# Reading a Nanobody Interface on DNA Polymerase III Subunit Psi

The target is the DNA polymerase III subunit psi from Photodesmus.

Target sequence, numbered sequentially: MQKQKTLLQDTSSYLKEMGISHWLLIHPEKLTGYKPTKITLRNSCKLLLVSTSCPALEEAKLFERVLKSIQLNLSQARHLIPEYLNYLAKHQLEWIWFADTKMIKGIAEKSLSSPSLSKLNNNRGERRALWKQICHFKNL

Starting binder, a nanobody also numbered sequentially: QVQLVESGGGLVRTGGSLRLSCAASGSIFGIPGRKWYRQAPGLQREWIATIIEGYEPLYASSVEGRFTGSRENEETVYLYLNNLEPEDTAVYYCEVYSPFYKKSYWGQGTQVTVSS

Folding the sequences together gives this model.
């Protein structure tokens, strides 16, 4: 009984510490008093994805396919949640992509707008609409 | 994927200081920060610091006030170990979680040994 109780107490404390630290890395915007100061992008960063969450799994595959279609690779891209755009400072972006977020003009020369990457994966019409936007910039 | 390499460990006397570094290579897309852990022989791995872009670092109570984390750039973070004591002897590890790959990546560790 004491051994089992001690093990459960240790496991619970370990899970809380892991959960808090892990949660902070996934959801930094939910920290009390969170205030980013300045976000500077590398000069090699050419595309910024603006969405509420970082793409993963099937959404990540779609994201990489879109990058390939405009001759970029993942190392030339960054993700920000919309709330962080006010802290964006120095950058050399060519593209900015608003996925299921309000488009804001004047950040990069080429702006894309679409539904969430999840919806894009499941909707051929929405993928076609995104492709039309890309083609518009490539024909200039 | 992501590869991490820790460096800067070594042998130091009580009261001494070291600077550890964690260098990332590969795709760091979507990675907001890094964690530092340590593991003394025979003990469980212990979280000691979290460094998040745009945030003040977070520290475990065991090292707060003595250890300082900083971020040099997207690829490299540091951990400054000050006022070292023998109980700080451990292998120090750097870790990231990638939301894009849904996977954690760890370095090989760097040994810190504090003599009396």
């Amino acid at each position: 009984m004491q051994k089992q109780k001690t093990l459960l107490q240790d496991t619970s404390s370990y899970l809380k510490e892991m959960g808090i630290s892990h949660w902070l890395l996934i959801h930094p915007e939910k920290l009390t008093g969170y205030k980013p100061t300045k976000i500077t992008l590398r000069n090699s960063c050419k595309l910024l994805l603006v969405s509420t969450s970082c793409p993963a799994l099937e959404e990540a595959k779609l994201f990489e396919r879109v990058l390939k279609s405009i001759q970029l690779n993942l190392s030339q891209a960054r993700h920000l949640i919309p709330e962080y755009l006010n802290y964006l400072a120095k950058h050399q972006l060519e593209w900015i992509w608003f996925a299921d977020t309000k488009m804001i003009k004047g950040i990069a020369e080429k702006s894309l707008s679409s539904p969430s990457l999840s919806k894009l994966n499941n909707n051929r019409g929405e993928r076609r609409a995104l492709w039309k936007q890309i083609c518009h910039f490539k024909n200039l | 994927q992501v590869q991490l390499v820790e460096s800067g460990g070594g042998l130091v006397r009580t009261g001494g200081s070291l600077r550890l570094s964690c260098a990332a290579s590969g795709s760091i897309f979507g990675i907001p920060g890094r964690k530092w852990y340590r593991q003394a022989p025979g003990l469980q791995r212990e979280w000691i610091a979290t460094i998040i872009e745009g945030y003040e670092p977070l520290y475990a109570s065991s090292v707060e006030g003595r250890f300082t984390g900083s971020r040099e750039n997207e690829e490299t973070v540091y951990l400054y170990l000050n006022n070292l004591e023998p109980e700080d002897t451990a292998v120090y590890y750097c870790e990231v979680y990638s939301p894009f790959y849904k996977k954690s990546y760890w370095g090989q560790g760097t040994q810190v040994t504090v003599s009396s």

Structures and outcomes alike are computed, not measured: the effect of each sequence change is inferred from how favorably a structure prediction model rates the interface, and whether any design really binds is unknown.

## p.Gly54Tyr + p.Tyr59Gln

Q: Both edits fall in the binder's second loop, CDR2. Gly54 only grazes the target's Lys35 and Pro36, and Tyr59 has no lasting target contact. How does the mutant compare with the starting design?

A: It is more likely to bind, by the model, and becomes the incumbent. Tyr54 now packs against the target's Pro36 and Ile39, while Gln59 lightly touches Lys16. A plausible reason is that a large aromatic side chain covers nonpolar target surface that glycine cannot, though the two edits are not separated.

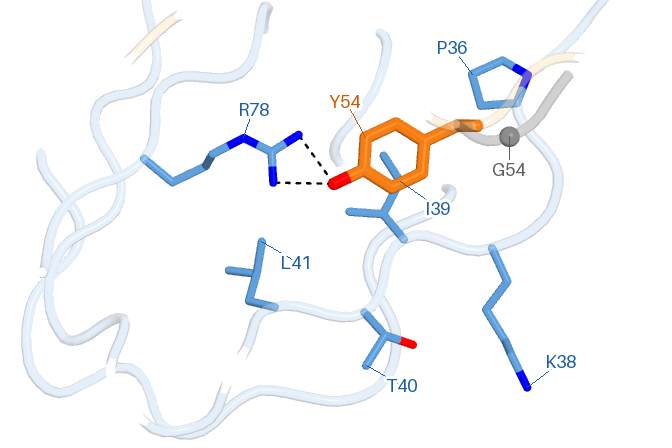
Close-up of p.Gly54Tyr near target residues Pro36, Ile39 and Arg78, with the old side chain gray, the new one orange and the target's residues blue. Dashes in these pictures mark polar contacts in a single prediction; only those that persist from model to model count as bonds in the text.

## p.Tyr54Val + p.Tyr55Trp

Q: In the incumbent's CDR2, Tyr54 packs on the target's Pro36 and Ile39, and its neighbor Tyr55 packs on Leu31 and Tyr34. What happens when one becomes smaller and the other larger?

A: The mutant is predicted to be highly damaging, so the incumbent stays. The model finds no dependable placement for it, and new contacts cannot be read. Both edits change side-chain size at an occupied surface, which may disturb the fit, but neither can be blamed alone.

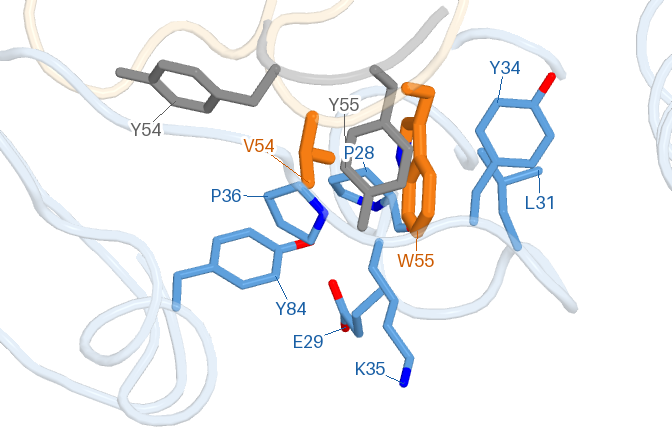
Close-up of p.Tyr54Val and p.Tyr55Trp, laid onto the earlier design's pose, near target residues Leu31, Tyr34 and Pro36.

## p.Gly26Thr + p.Tyr97Gly

Q: Gly26, in the binder's CDR1, has no steady target contact. Tyr97, in CDR3, packs on the target's His22 and Ile26. Can the interface absorb both edits?

A: By the model, this mutant is much less likely to bind, and the incumbent is kept. Thr26 only brushes the target's Ser75, and Gly97 touches nothing steadily. Elsewhere, binder Ser27 trades its packing on Leu74 for a hydrogen bond to Arg42, binder Glu75 loses its salt bridge with Arg42, and binder Pro99 leaves Cys54. Removing the aromatic side chain at 97 probably contributes, but the pair is not separated.

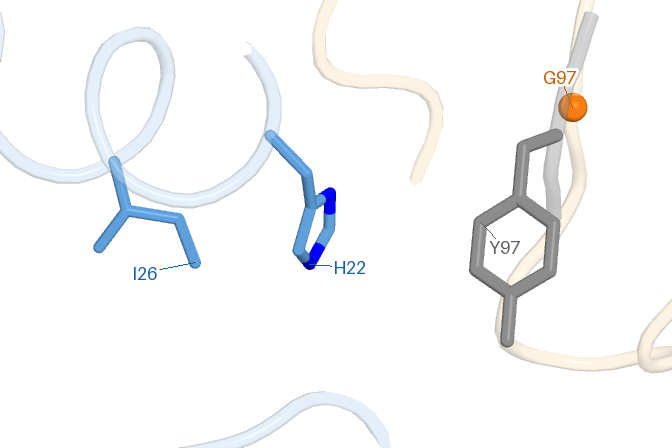
Close-up of p.Tyr97Gly near target residues His22 and Ile26.

## p.Glu56Asp + p.Phe100Glu

Q: Glu56, in CDR2, has no steady contact. Phe100, in CDR3, packs on a broad patch of the target: Cys54, Pro55, Ala60, Phe63, Glu64 and Leu74. What does an acidic residue do there?

A: The modelled interaction gets far weaker, and the incumbent holds its place. No reliable pose emerges, so the new contacts stay unknown. The likely reason is that Glu100 puts a negative charge where a nonpolar ring met mostly nonpolar residues and an acidic one, Glu64. The milder Glu56Asp edit cannot be formally excluded.

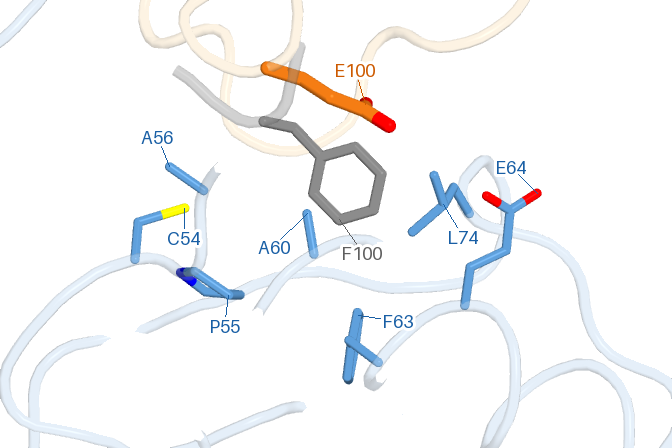
Close-up of p.Phe100Glu near target residues Cys54, Pro55, Phe63, Glu64 and Leu74.

## p.Glu53Tyr + p.Tyr97Phe

Q: The binder's Glu53, in CDR2, forms a salt bridge with the target's Arg78. Tyr97, in CDR3, packs on His22 and Ile26. What if the first loses its charge and the second only its hydroxyl?

A: The change is predicted to be tolerated, with binding about the same, so the incumbent is not replaced. Tyr53 makes no steady contact, yet Phe97 still packs on His22 and Ile26. Binder Glu74 also loses its salt bridge with Arg42. Phe97 probably serves because it remains aromatic; the lost salt bridges appear to matter little here.

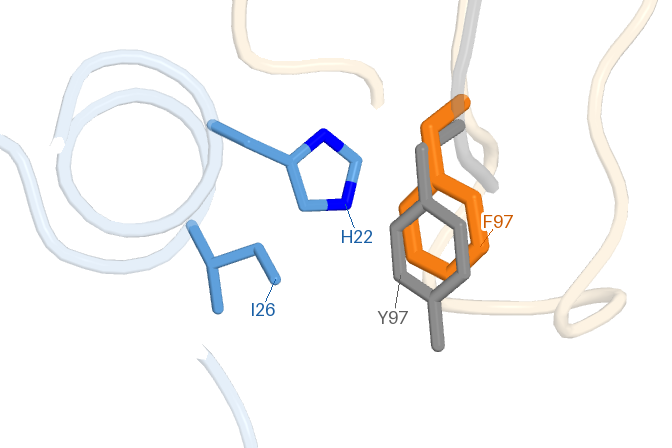
Close-up of p.Tyr97Phe near target residues His22 and Ile26.

## p.Glu56Pro + p.Gln59Tyr

Q: Both positions lie in CDR2. Glu56 has no steady target contact, and Gln59 lightly touches the target's Lys16. Does changing them matter?

A: Hardly: the mutant is predicted to be harmless, level with the incumbent, which stays. Pro56 now packs on the target's Tyr34, while Tyr59 has no steady contact and binder Trp47 comes off Lys16. The small gain and small losses may simply offset each other.

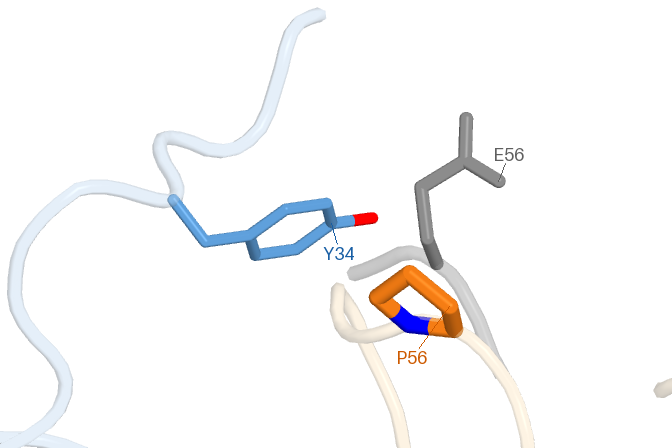
Close-up of p.Glu56Pro near target residue Tyr34.

## p.Pro32Leu + p.Tyr97Phe

Q: Pro32, in CDR1, packs on the target's Leu25, and Tyr97, in CDR3, on His22 and Ile26. Both replacements are nonpolar. Do they serve as well?

A: Binding is predicted to be essentially unchanged, and the incumbent remains. Oddly, neither Leu32 nor Phe97 keeps a steady target contact. Binder Trp47 also leaves Lys16, while binder Tyr54 gains packing on Tyr84. That one gain does not clearly explain why the losses cost so little.

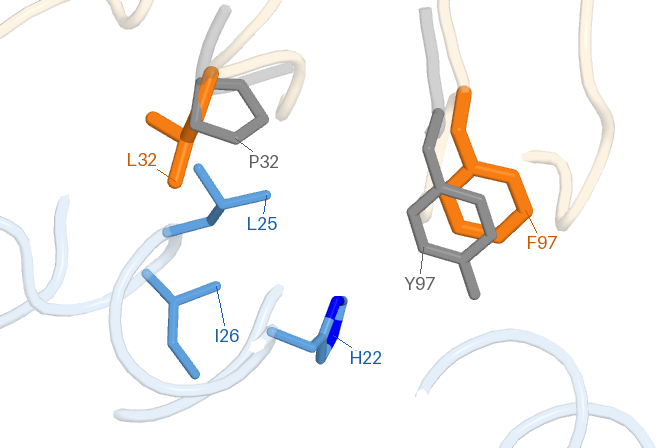
Close-up of p.Pro32Leu and p.Tyr97Phe near target residues His22, Leu25 and Ile26.

## p.Tyr54Arg + p.Tyr97Ala

Q: Tyr54, in CDR2, packs on the target's Pro36 and Ile39; Tyr97, in CDR3, packs on His22 and Ile26. Can a long charged residue and a very small one stand in for two aromatics?

A: The mutant is predicted to weaken binding, and the incumbent is retained. The pose shifts. Arg54 hydrogen-bonds to the target's Tyr34 and to the backbones of Lys35 and Thr37, and packs on Tyr84 and Tyr87. Binder Glu56 gains contact with Gly33. Against this, Ala97 touches nothing steadily, Pro99 leaves Cys54, Trp47 leaves Lys16, and Glu74 loses its bridge to Arg42. Losing the aromatic at 97 may outweigh the new bonds.

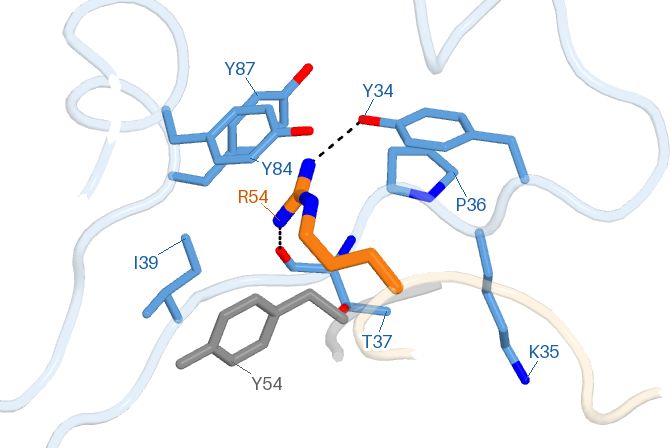
Close-up of p.Tyr54Arg near target residues Tyr34, Pro36, Thr37, Ile39, Tyr84 and Tyr87.

## p.Ser27Gly + p.Glu53Gly

Q: Ser27, in CDR1, packs on the target's Leu74, and Glu53, in CDR2, forms a salt bridge with Arg78. What follows when both lose their side chains?

A: A large drop: the mutant is predicted to be very harmful, and the incumbent stands. Gly27 barely reaches Leu74 and Gly53 makes no steady contact. The pose shifts, and binder Glu74 swaps its salt bridge with Arg42 for packing on Arg78. Tyr53 also gave up the Arg78 bridge in a tolerated mutant, so that loss alone is an unlikely explanation.

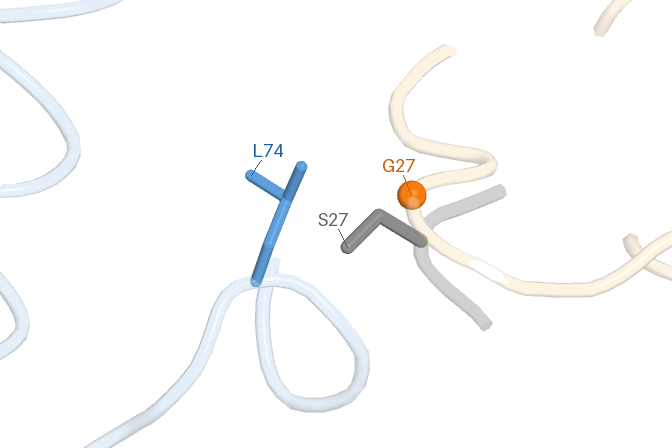
Close-up of p.Ser27Gly near target residue Leu74.

## p.Glu95Pro + p.Tyr97Met

Q: Both edits are in CDR3. Glu95 lightly touches the target's His22, and Tyr97 packs on His22 and Ile26. Is a flexible nonpolar side chain at 97 enough?

A: This mutant is less likely to bind, by the model, so the incumbent carries on. Met97 keeps His22 but not Ile26, and Pro95 has no steady contact. Nearby, Pro99 and Phe100 both lose packing on Cys54, and Lys102 loses Ala56. Methionine's lack of an aromatic ring may be part of the cause, with Glu95Pro an equally open suspect.

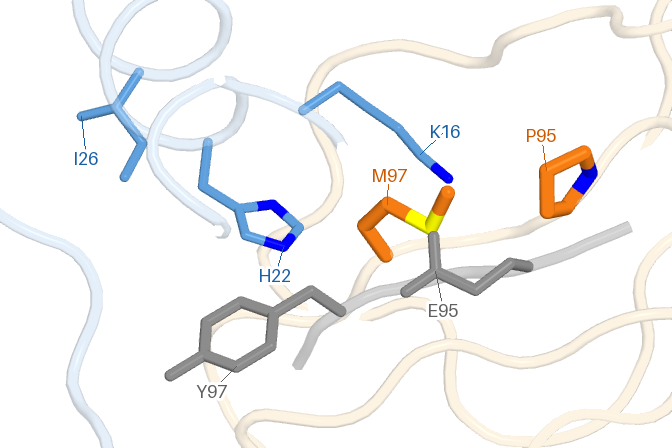
Close-up of p.Glu95Pro and p.Tyr97Met near target residues Lys16, His22 and Ile26.

## p.Glu53Arg + p.Tyr55Gly

Q: Two CDR2 residues change. Glu53 forms a salt bridge with the target's Arg78, and Tyr55 packs on Leu31 and Tyr34. What comes of reversing a charge and removing a ring?

A: The edits are predicted to be strongly advantageous, and this mutant becomes the incumbent. Arg53 sits close to Arg78, a like charge, and Gly55 only grazes Tyr34, Lys35 and Thr37. Binder Tyr54 gains a hydrogen bond from its backbone to Tyr34 and packs on Leu80, while Glu74 stops packing on Arg42. These contacts do not account for so large a gain, and the pair is not separated.

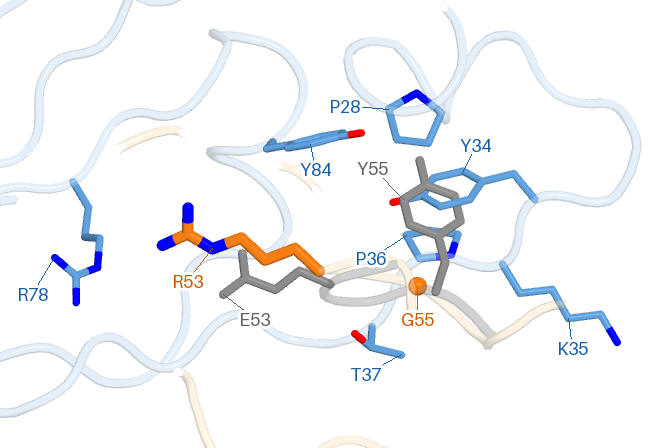
Close-up of p.Glu53Arg and p.Tyr55Gly near target residues Tyr34, Lys35, Thr37 and Arg78.

## p.Glu56Pro + p.Pro99Arg

Q: In the new incumbent, Glu56 of CDR2 lightly touches the target's Lys35, and Pro99 of CDR3 packs on Cys54. How does the interface take a proline in one loop and a positive charge in the other?

A: The modelled interaction gets weaker, and the incumbent is kept. Pro56 packs on Leu31 and Tyr34, but Arg99 makes only light contact with Ile26, Cys54, Pro55 and Ala56. Trp47 moves onto Tyr14 and Glu17, Pro32 leaves Ile26, Phe100 leaves Cys54, and Glu74 loses its bridge to Arg42. A charged side chain probably suits the mostly nonpolar surface near 99 poorly.

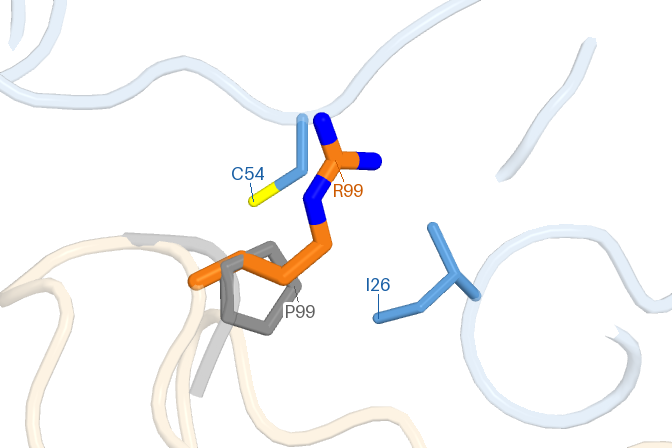
Close-up of p.Pro99Arg near target residues Ile26 and Cys54.

## p.Ile28Leu + p.Glu56Pro

Q: Ile28, in CDR1, packs on the target's Arg78, and Glu56, in CDR2, lightly touches Lys35. Does this pair pass unnoticed?

A: No. It is predicted to be severely damaging, and the incumbent stays. The model gives no trustworthy arrangement, so there are no new contacts to interpret. Leucine is close to isoleucine in size and polarity, and simple chemistry does not explain the size of the fall.

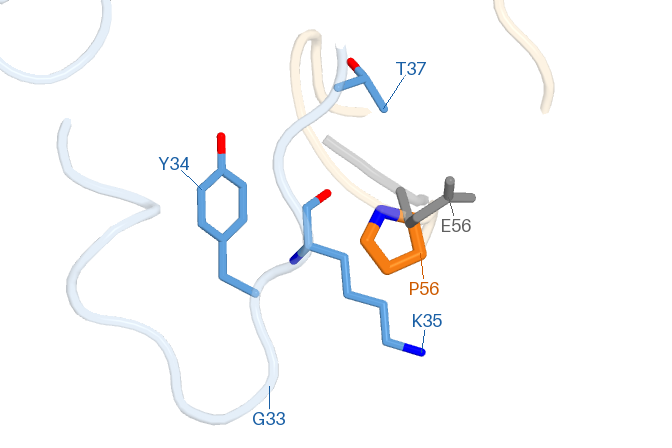
Close-up of p.Glu56Pro, laid onto the earlier design's pose, near target residues Gly33, Tyr34, Lys35 and Thr37.

## p.Ile28Leu + p.Pro32Asp

Q: Both edits are in CDR1. Ile28 packs on the target's Arg78, and Pro32 on Leu25 and Ile26. Can position 32 carry a charge?

A: The pair is predicted to be harmful, leaving the incumbent in place. Leu28 lightly touches Arg42 and Arg78, and Asp32 only grazes Leu25. The pose shifts, with binder Glu75 packing on Arg42 and Tyr101 on Leu74. An acidic residue facing nonpolar Leu25 and Ile26 is a likely cost, though Ile28Leu may share it.

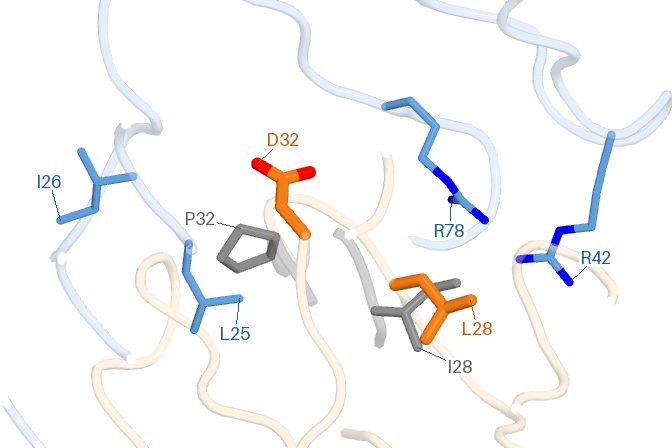
Close-up of p.Ile28Leu and p.Pro32Asp near target residues Leu25, Ile26, Arg42 and Arg78.

## p.Gly33Ile + p.Arg53Glu

Q: Gly33, in CDR1, lightly touches the target's Leu25. Arg53, in CDR2, sits near the like-charged Arg78. Does more nonpolar surface plus an opposite charge help?

A: The mutant is much less likely to bind, by the model, and the incumbent is unchanged. Ile33 does pack on Leu25 and Ile26, and Glu53 does form a salt bridge with Arg78. Yet the pose shifts and Pro32 loses Leu25. The local contacts look better on paper, so they do not explain the result.

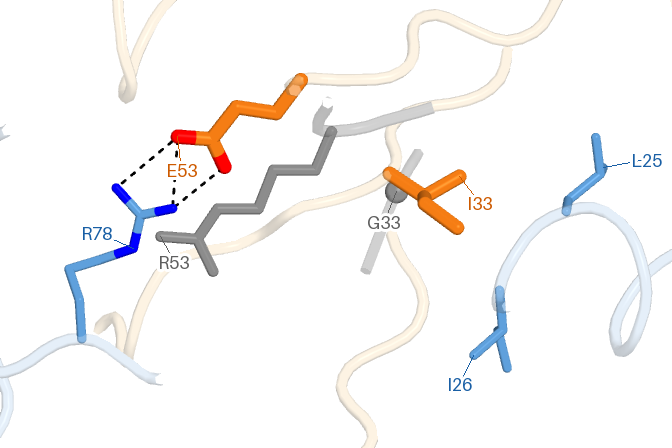
Close-up of p.Gly33Ile and p.Arg53Glu near target residues Leu25, Ile26 and Arg78.

## p.Gly55Tyr + p.Glu56Pro

Q: These CDR2 neighbors both touch the target lightly: Gly55 at Tyr34, Lys35 and Thr37, and Glu56 at Lys35. Would larger contacts strengthen the incumbent?

A: Binding is predicted to weaken, and the incumbent remains. Tyr55 packs on Leu31 and Tyr34 and hydrogen-bonds to Tyr84 and the backbone of Pro28. Pro56 packs on Tyr34, binder Lys35 on His22, and Tyr54 on Pro36. More contacts accompany a poorer prediction, and nothing listed here says why.

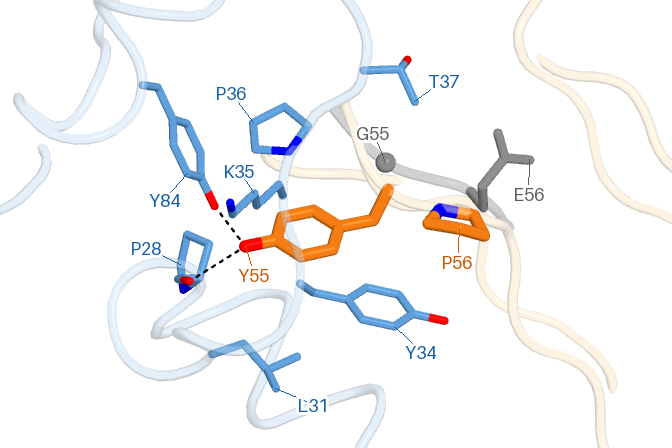
Close-up of p.Gly55Tyr and p.Glu56Pro near target residues Pro28, Leu31, Tyr34 and Tyr84.

## p.Thr50Ser + p.Lys102Pro

Q: Thr50, in CDR2, packs on the target's Leu25, and Lys102, in CDR3, packs on Ala56 and Leu57. What do two shorter side chains do?

A: They are predicted to weaken binding greatly, so the incumbent is retained. No dependable pose results, and the new contacts are unknown. Both edits shrink side chains that packed on nonpolar target residues, a possible cause that cannot be assigned to either one.

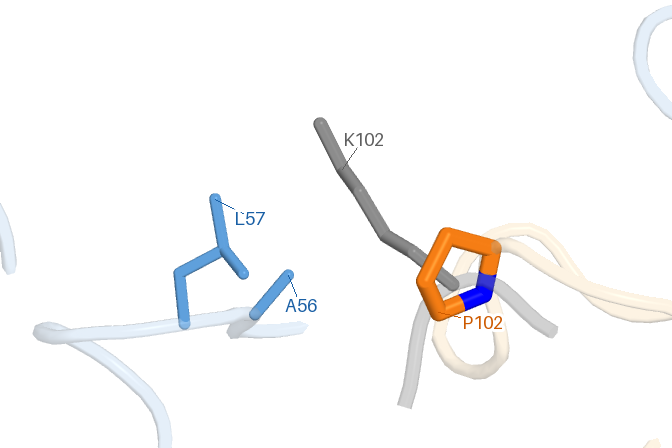
Close-up of p.Lys102Pro, laid onto the earlier design's pose, near target residues Ala56 and Leu57.

## p.Thr50Ile + p.Tyr54Ile

Q: Both edits are in CDR2. Thr50 packs on the target's Leu25. Tyr54 packs on Ile39, Leu80 and Tyr84, and its backbone bonds to Tyr34 and Thr37. Can isoleucine serve at both?

A: The modelled interaction gets stronger, and this mutant becomes the incumbent. Ile50 packs on Ile20 and Leu25. Ile54 packs on Ile39, Tyr84 and Tyr87, and its backbone still bonds to Tyr34. Binder Phe29 reaches Leu49, and Lys35 bonds to His22 and packs on Leu25, while Glu74 loses its bridge to Arg42. Extra nonpolar surface at 50 is a likely contributor, but the edits came together.

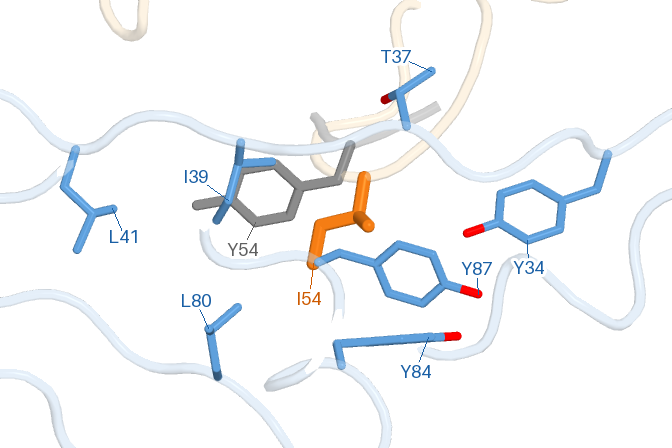
Close-up of p.Tyr54Ile near target residues Tyr34, Ile39, Leu80, Tyr84 and Tyr87.

## The best design

This mutant is the best overall, and is predicted to bind far better than the start. It differs by Ile50, Arg53, Ile54, Gly55 and Gln59.

Final binder sequence: QVQLVESGGGLVRTGGSLRLSCAASGSIFGIPGRKWYRQAPGLQREWIAIIIRIGEPLQASSVEGRFTGSRENEETVYLYLNNLEPEDTAVYYCEVYSPFYKKSYWGQGTQVTVSS

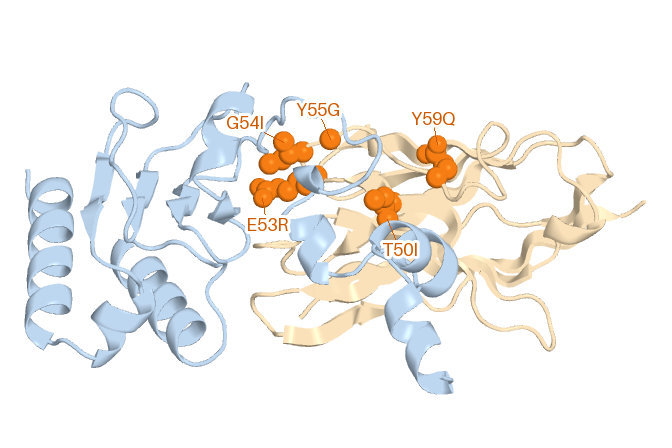
The whole final complex, with the target pale blue, the binder pale orange and the side chains that differ from the start shown as orange spheres.

## What this target wants from a binder

The predictions favor nonpolar side chains on two loops. Phe100 covers the target's Cys54, Pro55, Ala60 and Leu74, and Phe29 covers the neighboring patch from Leu49 to His79. Keep 100 nonpolar; the one acidic replacement came with a large loss.

At 50, favor a branched nonpolar residue against Ile20 and Leu25. At 54, tyrosine and isoleucine both appear in improved designs, while valine and arginine appear in poorer ones, always beside another edit.

Position 97 seems to want an aromatic. Phenylalanine was tolerated twice; glycine, alanine and methionine all came with losses. At 32, proline or leucine looks safer than aspartate, and at 99 proline looks safer than arginine.

Arg53 with Gly55 is the favored pairing, despite the target's Arg78 nearby. Mutants that restored Glu53 or Tyr55 fared worse, though each carried a second edit. Do not assume that a salt bridge or a fuller contact list means a better design.

Be wary of proline at 56: it was harmless once, but accompanied losses in every later mutant that carried it. Avoid bringing charge to the nonpolar surfaces, and test edits singly where possible, since none here was tried alone.